Student: Which surface does this nanobody cover on the S4 domain protein from Anaerococcus?

The target is: MRLDNLVSEFVNLSRSKAQTLIKRRLIKVNYQIIDNPSKIVEENSLISIRREGRFIFDKVIGKSKKDNYHIEYRKYK

The starting binder is: QVQLQESGGGLVQAGGSLRLSCAASGNPEEDNDMGWYRQAPGKEREFVAAIILPDKINYADSVKGRFTISRDNAKNTVYLQMNSLKPEDTAVYYCASNAGDYWGQGTQVTVSS

Here is the predicted structure of the unmutated complex.
Amino acid sequence: MRLDNLVSEFVNLSRSKAQTLIKRRLIKVNYQIIDNPSKIVEENSLISIRREGRFIFDKVIGKSKKDNYHIEYRKYK
Amino acid sequence: QVQLQESGGGLVQAGGSLRLSCAASGNPEEDNDMGWYRQAPGKEREFVAAIILPDKINYADSVKGRFTISRDNAKNTVYLQMNSLKPEDTAVYYCASNAGDYWGQGTQVTVSS
Repeated sequence: MRLDNLVSEFVNLSRSKAQTLIKRRLIKVNYQIIDNPSKIVEENSLISIRREGRFIFDKVIGKSKKDNYHIEYRKYK
Repeated sequence: QVQLQESGGGLVQAGGSLRLSCAASGNPEEDNDMGWYRQAPGKEREFVAAIILPDKINYADSVKGRFTISRDNAKNTVYLQMNSLKPEDTAVYYCASNAGDYWGQGTQVTVSS
């Protein structure tokens, strides 16, 4: 799953705005800053978004016709 | 607030071993992610290892096969077993939680050649 899609879903932003947050180094994946919006993130990954909290990407549960994915995730403060 | 206390640092010869401990107190258990960073003089803090929920463990490439992270949930304590230590492992080691947003005061590890 691309990081920009996950961030866009987690904070309810356009993909363009999510890419901006990632390039500003405001995102950690599994304790490491990731500034590549196209980074592939595995299921059961911890994503931290500055000022938004922490998210666990649990799993992909489906795919729509527009290459949109349906995912399960949990949010922590 | 979560409080993190590192211990177990010291001076060791190259090839030796140390075990670091990190005790978490305050409100630690809900989030369950804990890990380690290190910082050598004049360098940026770097990631070492973390236990990510539920069972995912992540290591930096530079320590894979030499360092092992483990956890005792009953004590809210995380350990870093460091084997085959090298002079380049010399750093202050910081315990971290909350995806790296909280960290302790650090414990010095010095590896002599």

Tutor: It covers strands carrying target K28, L46 and R54, and a loop carrying target Y31. Binder D33, Y37, F47, A50 and I52 surround that tyrosine. Every structure and binding effect here is judged from predicted complexes, with nothing measured. Numbering is sequential along each chain, and changes are always the binder's.

Student: Is L53I with G100D affinity-enhancing, affinity-reducing or neutral?

Tutor: Enhancing, by prediction, so it becomes the parent sequence. In CDR3, G100 offers only a backbone hydrogen bond to target K28, whereas aspartate forms salt bridges with target K28 and R50, though binder D101 loses its own bridge. In CDR2, I53 packs more closely against target N44. Either change could be responsible.

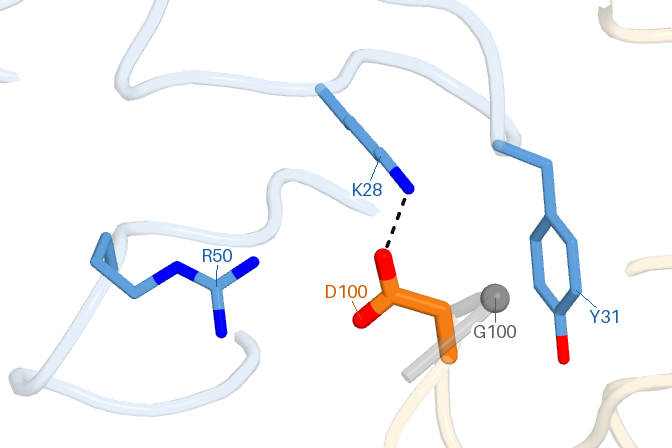
G100D beside target K28, Y31 and R50, with old side chains gray, new ones orange and target residues blue. These views use one predicted model apiece and draw its polar contacts as dashes; the discussion ignores those that don't recur across predictions.

Student: Does D31S with G35M compromise recognition?

Tutor: Yes, severely in the prediction, which finds no reliable pose. Binder D31 only grazes target R54 and Y76, and G35 grazes target Y31. Methionine may not fit where glycine sits.

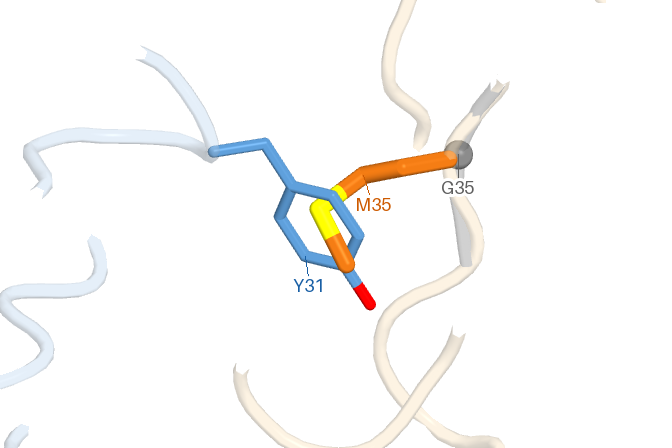
G35M near target Y31, overlaid on the parent pose.

Student: Is the S97F, N98W mutant stronger than the parent sequence?

Tutor: No, it is predicted to be far weaker, without a convincing complex. Both positions border target Y31, which N98 holds through a backbone hydrogen bond while touching target R54. Two large rings probably crowd this spot.

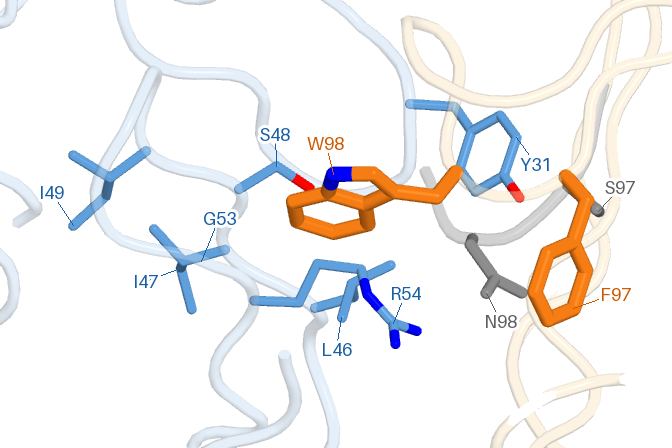
S97F and N98W on the parent pose, near target Y31, L46 and R54.

Student: What happens to binding with D33V and K56R?

Tutor: It likely drops sharply, and no dependable pose emerges. Valine cannot reproduce D33's side-chain hydrogen bond to target Y31 or its salt bridge to target R54. Arginine keeps the charge that pairs K56 with target E42, but has a different shape.

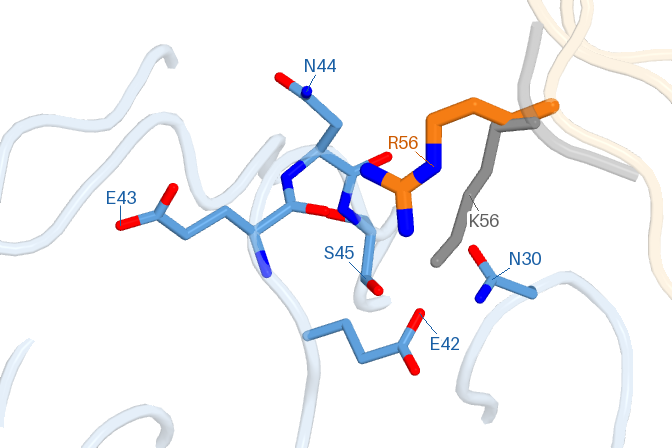
K56R on the parent pose, near target E42 and N44.

Student: True or false: I53A with N58M binds less tightly than the parent sequence.

Tutor: True, far less as modelled, with no settled placement. Alanine shortens the side chain resting on target N44, and methionine lacks the amide with which N58 hydrogen-bonds to target Q32 and the backbone of target N30.

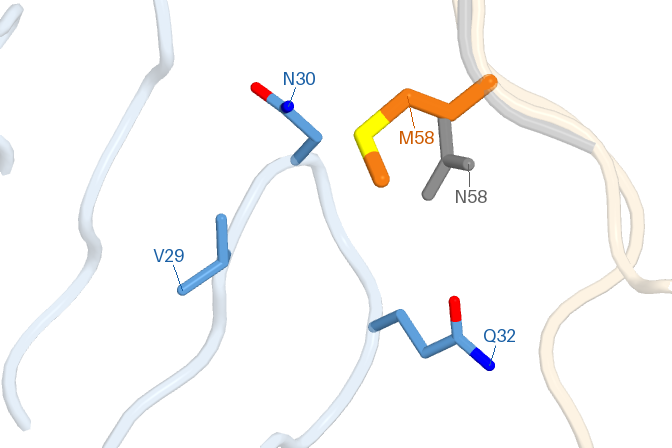
N58M on the parent pose, near target V29, N30 and Q32.

Student: Would adopting D31I and I52V improve our hit?

Tutor: No, a large predicted setback, with no trustworthy pose. Binder D31 is peripheral, while I52 lies against target N30, Y31 and L46. Trimming it might loosen that packing, but the contacts don't establish the cause.

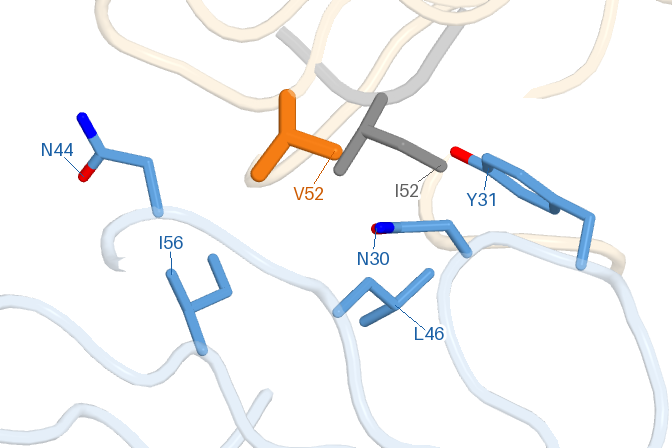
I52V near target N30, Y31 and L46.

Student: How would you classify E29S, M34K, I52V and D101E together?

Tutor: As enhancing predicted affinity, and all four enter the parent sequence. V52 keeps isoleucine's partners, so valine is tolerable here, and K34 retains the backbone hydrogen bond to target Y31. S29 and E101 make no steady contact, and I53 loses its packing on target N44. The contacts leave this gain unexplained.

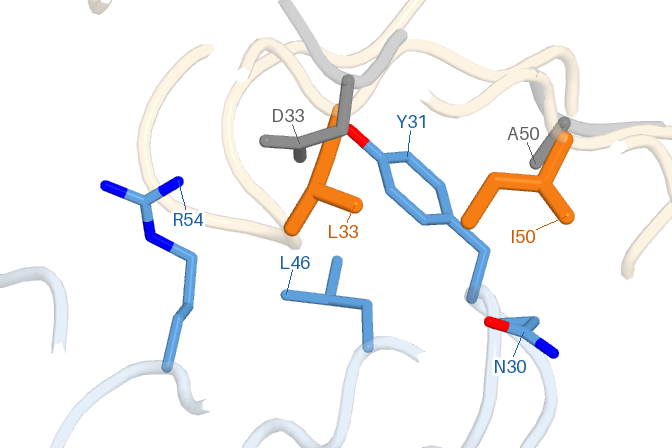
D33L and A50I, a separate mutant, on the earlier parent pose near target Y31, L46 and R54.

Student: That D33L, A50I mutant comes just before those four changes. Against its own parent, carrying only L53I and G100D, does it compromise recognition?

Tutor: Yes, heavily, and no credible complex is predicted. Leucine removes D33's polar links to target Y31 and R54, while isoleucine may overfill the space between A50 and target Y31. Neither is kept, so we continue from the parent sequence with E29S, M34K, I52V and D101E added.

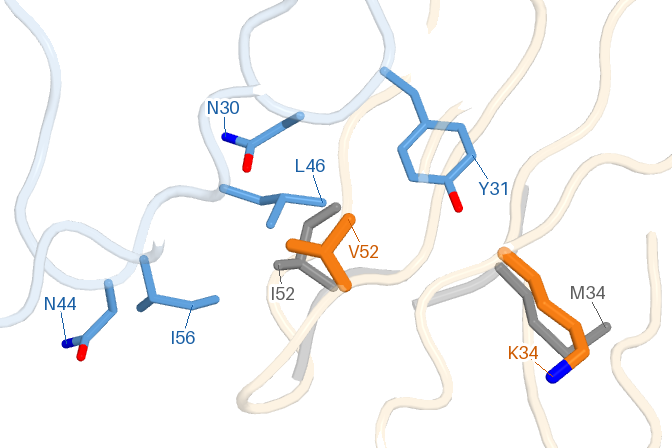
I52V and M34K near target N30, Y31 and L46.

Student: Is the G35V, K56R, A96M, D100E mutant a stronger binder?

Tutor: No, much weaker by prediction, with its placement uncertain. Binder G35 and A96 gain bulk beside target Y31. The other changes keep their charges but may misalign the salt bridges to target E42, K28 and R50.

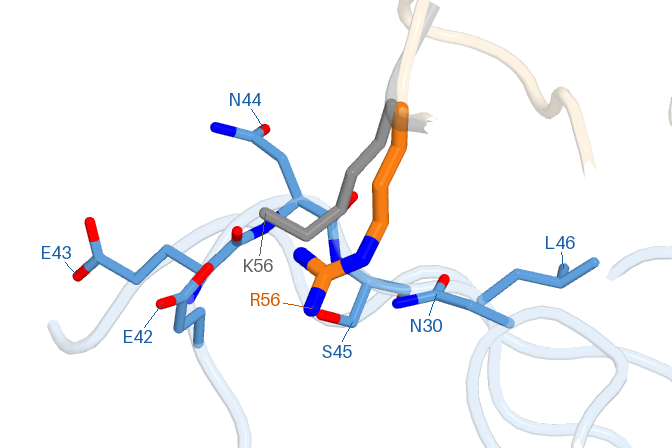
K56R on the parent pose, near target E42, N44 and L46.

Student: What happens with just A50I and K56R?

Tutor: Binding is expected to fall steeply, and no clear pose forms. Crowding at target Y31 or a disturbed bridge to target E42 could explain it, but neither change ever appears alone.

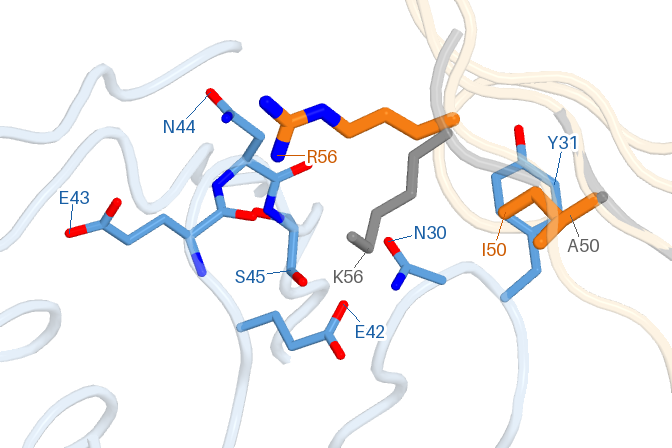
A50I and K56R on the parent pose, near target Y31 and E42.

Student: True or false: D31I with P54H binds less tightly.

Tutor: False; it is predicted to bind more tightly and becomes the parent sequence. I31 keeps aspartate's contact with target Y76 and also reaches target I56, a plausible hydrophobic match. H54 touches target N44 less than proline does. Binder S29 and D33 gain hydrogen bonds to target Y76, although D33's salt bridge and K34's backbone bond disappear. D31I also belongs to an earlier losing pair, so context seems to matter.

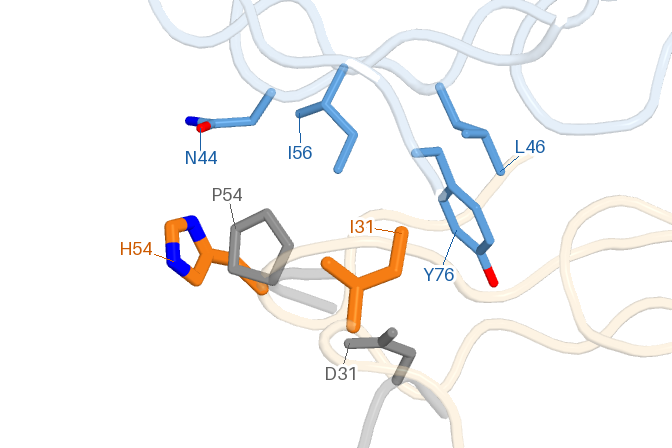
D31I and P54H near target N44, I56 and Y76, with the old binder overlaid on the new pose.

Student: Would switching to E30L, K34Y, N58D and A99L be an improvement?

Tutor: No, a major computed setback. L99 touches more of the target and Y34 still only brushes target Y31. Meanwhile, L30 loses the salt bridge to target R74, and D58 loses the hydrogen bonds to target N30 and Q32. Extra packing apparently cannot repay those losses.

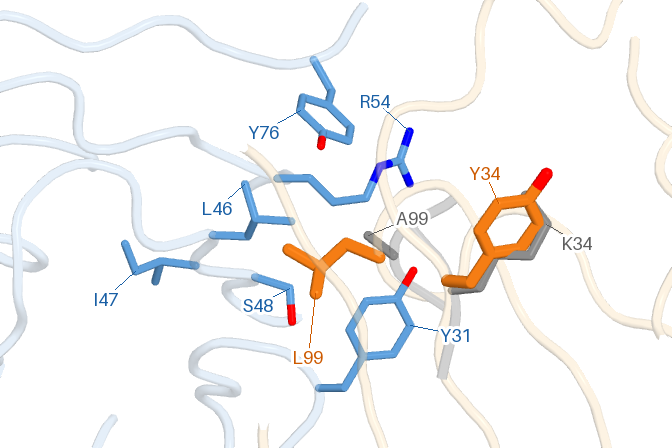
A99L and K34Y near target Y31, L46, S48 and R54.

Student: How does H54K with A96Y classify?

Tutor: As strongly affinity-reducing in the model. K54 packs against target N44 and Y96 against target Y31, where their predecessors scarcely reach. But S29 lets go of target Y76 and D33 loses its backbone bond to target Y31, suggesting that CDR1 is displaced.

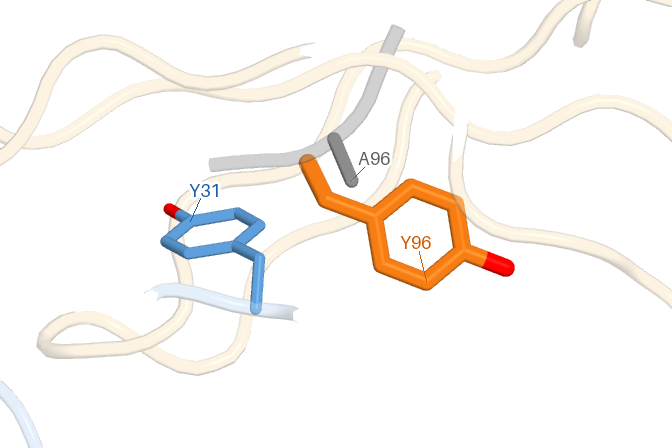
A96Y beside target Y31.

Student: Do A96K and S97R compromise recognition?

Tutor: Yes, greatly, with no reliable complex predicted. Two small residues at the edge of target Y31 become long and positive, perhaps crowding it or repelling target K28 and R54.

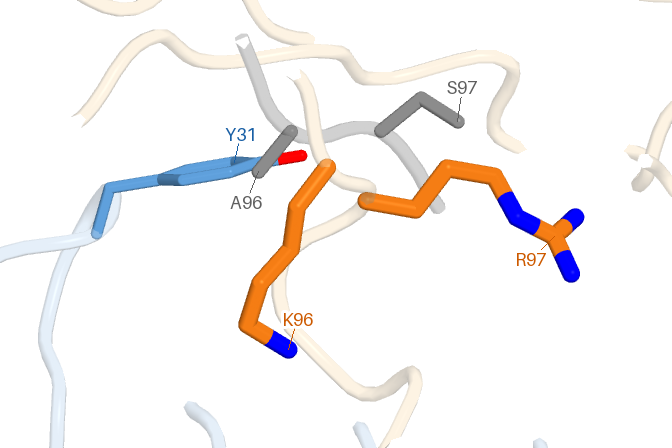
A96K and S97R beside target Y31.

Student: Is V52A with N98D stronger than the parent sequence?

Tutor: No, it is modelled as far weaker and lacks a convincing pose. Alanine probably gives up V52's packing on target N30 and Y31. N98 bonds to target Y31 through backbone, so that contact doesn't reveal what the added charge does.

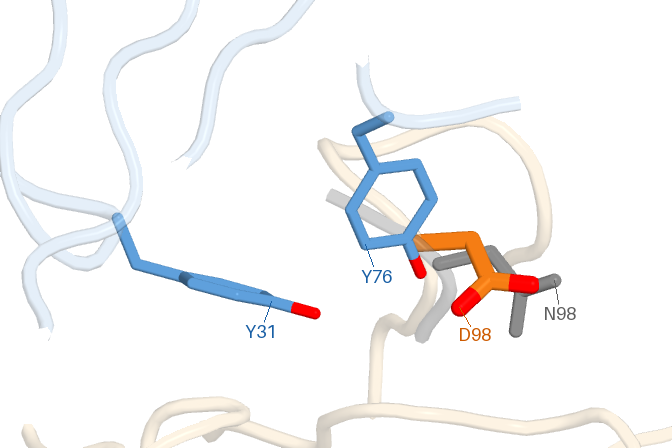
N98D on the parent pose, near target Y31 and Y76.

Student: What happens to binding with S29F and N58L?

Tutor: It is expected to go down a long way. F29 loses serine's hydrogen bond to target Y76. L58 still touches target N30 but cannot make asparagine's hydrogen bonds. Both sites seem to prefer polar partners.

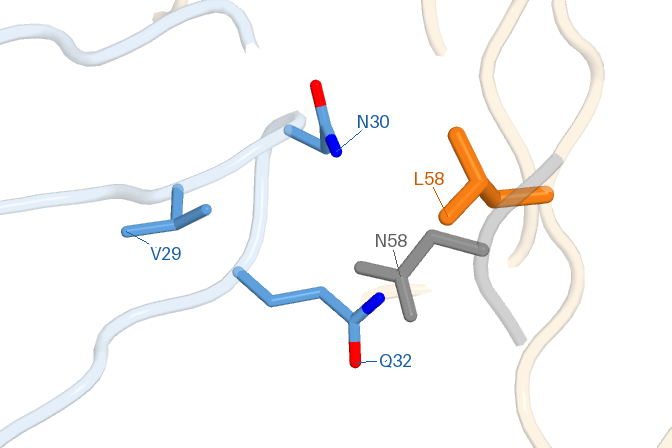
N58L near target V29, N30 and Q32.

Student: True or false: I53Q with D100E binds less tightly.

Tutor: True, predicted binding is weaker. Q53 gains hydrogen bonds to target N44, D58 and R74 but leaves target I56. E100 keeps the bridge to target K28 and loses the one to target R54, and S29 releases target Y76. New hydrogen bonds need not mean a better fit.

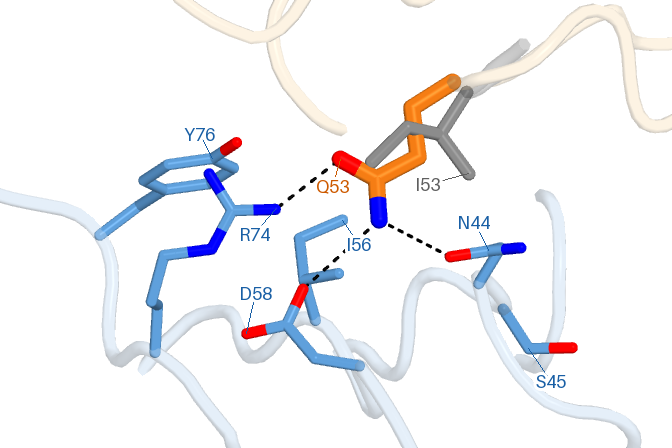
I53Q near target N44, I56, D58 and R74.

Student: Which design comes out best?

Tutor: The one carrying E29S, D31I, M34K, I52V, L53I, P54H, G100D and D101E, predicted to bind far better than the start: QVQLQESGGGLVQAGGSLRLSCAASGNPSEINDKGWYRQAPGKEREFVAAIVIHDKINYADSVKGRFTISRDNAKNTVYLQMNSLKPEDTAVYYCASNADEYWGQGTQVTVSS

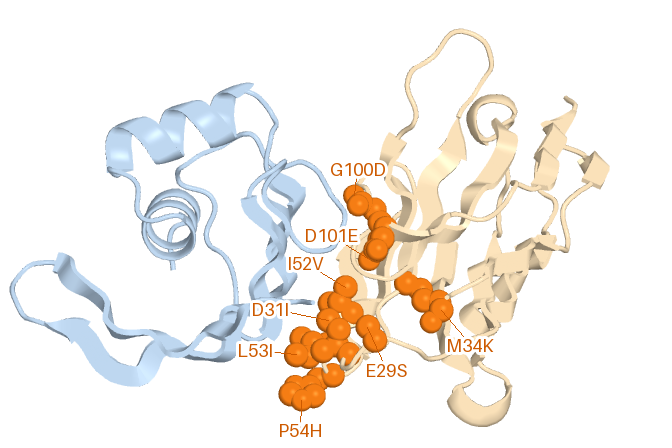
The final complex, with the target pale blue, the binder pale orange and changed side chains as orange spheres.

Student: What does this target want from a binder?

Tutor: The predictions favor enclosing target Y31 with binder D33, aromatic Y37 and F47, small A50 and aliphatic V52. Around that core, they favor isoleucines at binder 31 and 53 against target I56, and hydrogen bonds from S29 to target Y76 and from N58 to target N30 and Q32. Complementary charges complete the site: binder D100 with target K28 and R54, E30 with target R74, and K56 with target E42.

They disfavor bulk at binder 35, 50 and 96 to 98, and hydrophobic replacements for D33 or N58. Even K56R and D100E appear only in losing mutants, though with changes always grouped, each single-position preference remains an inference.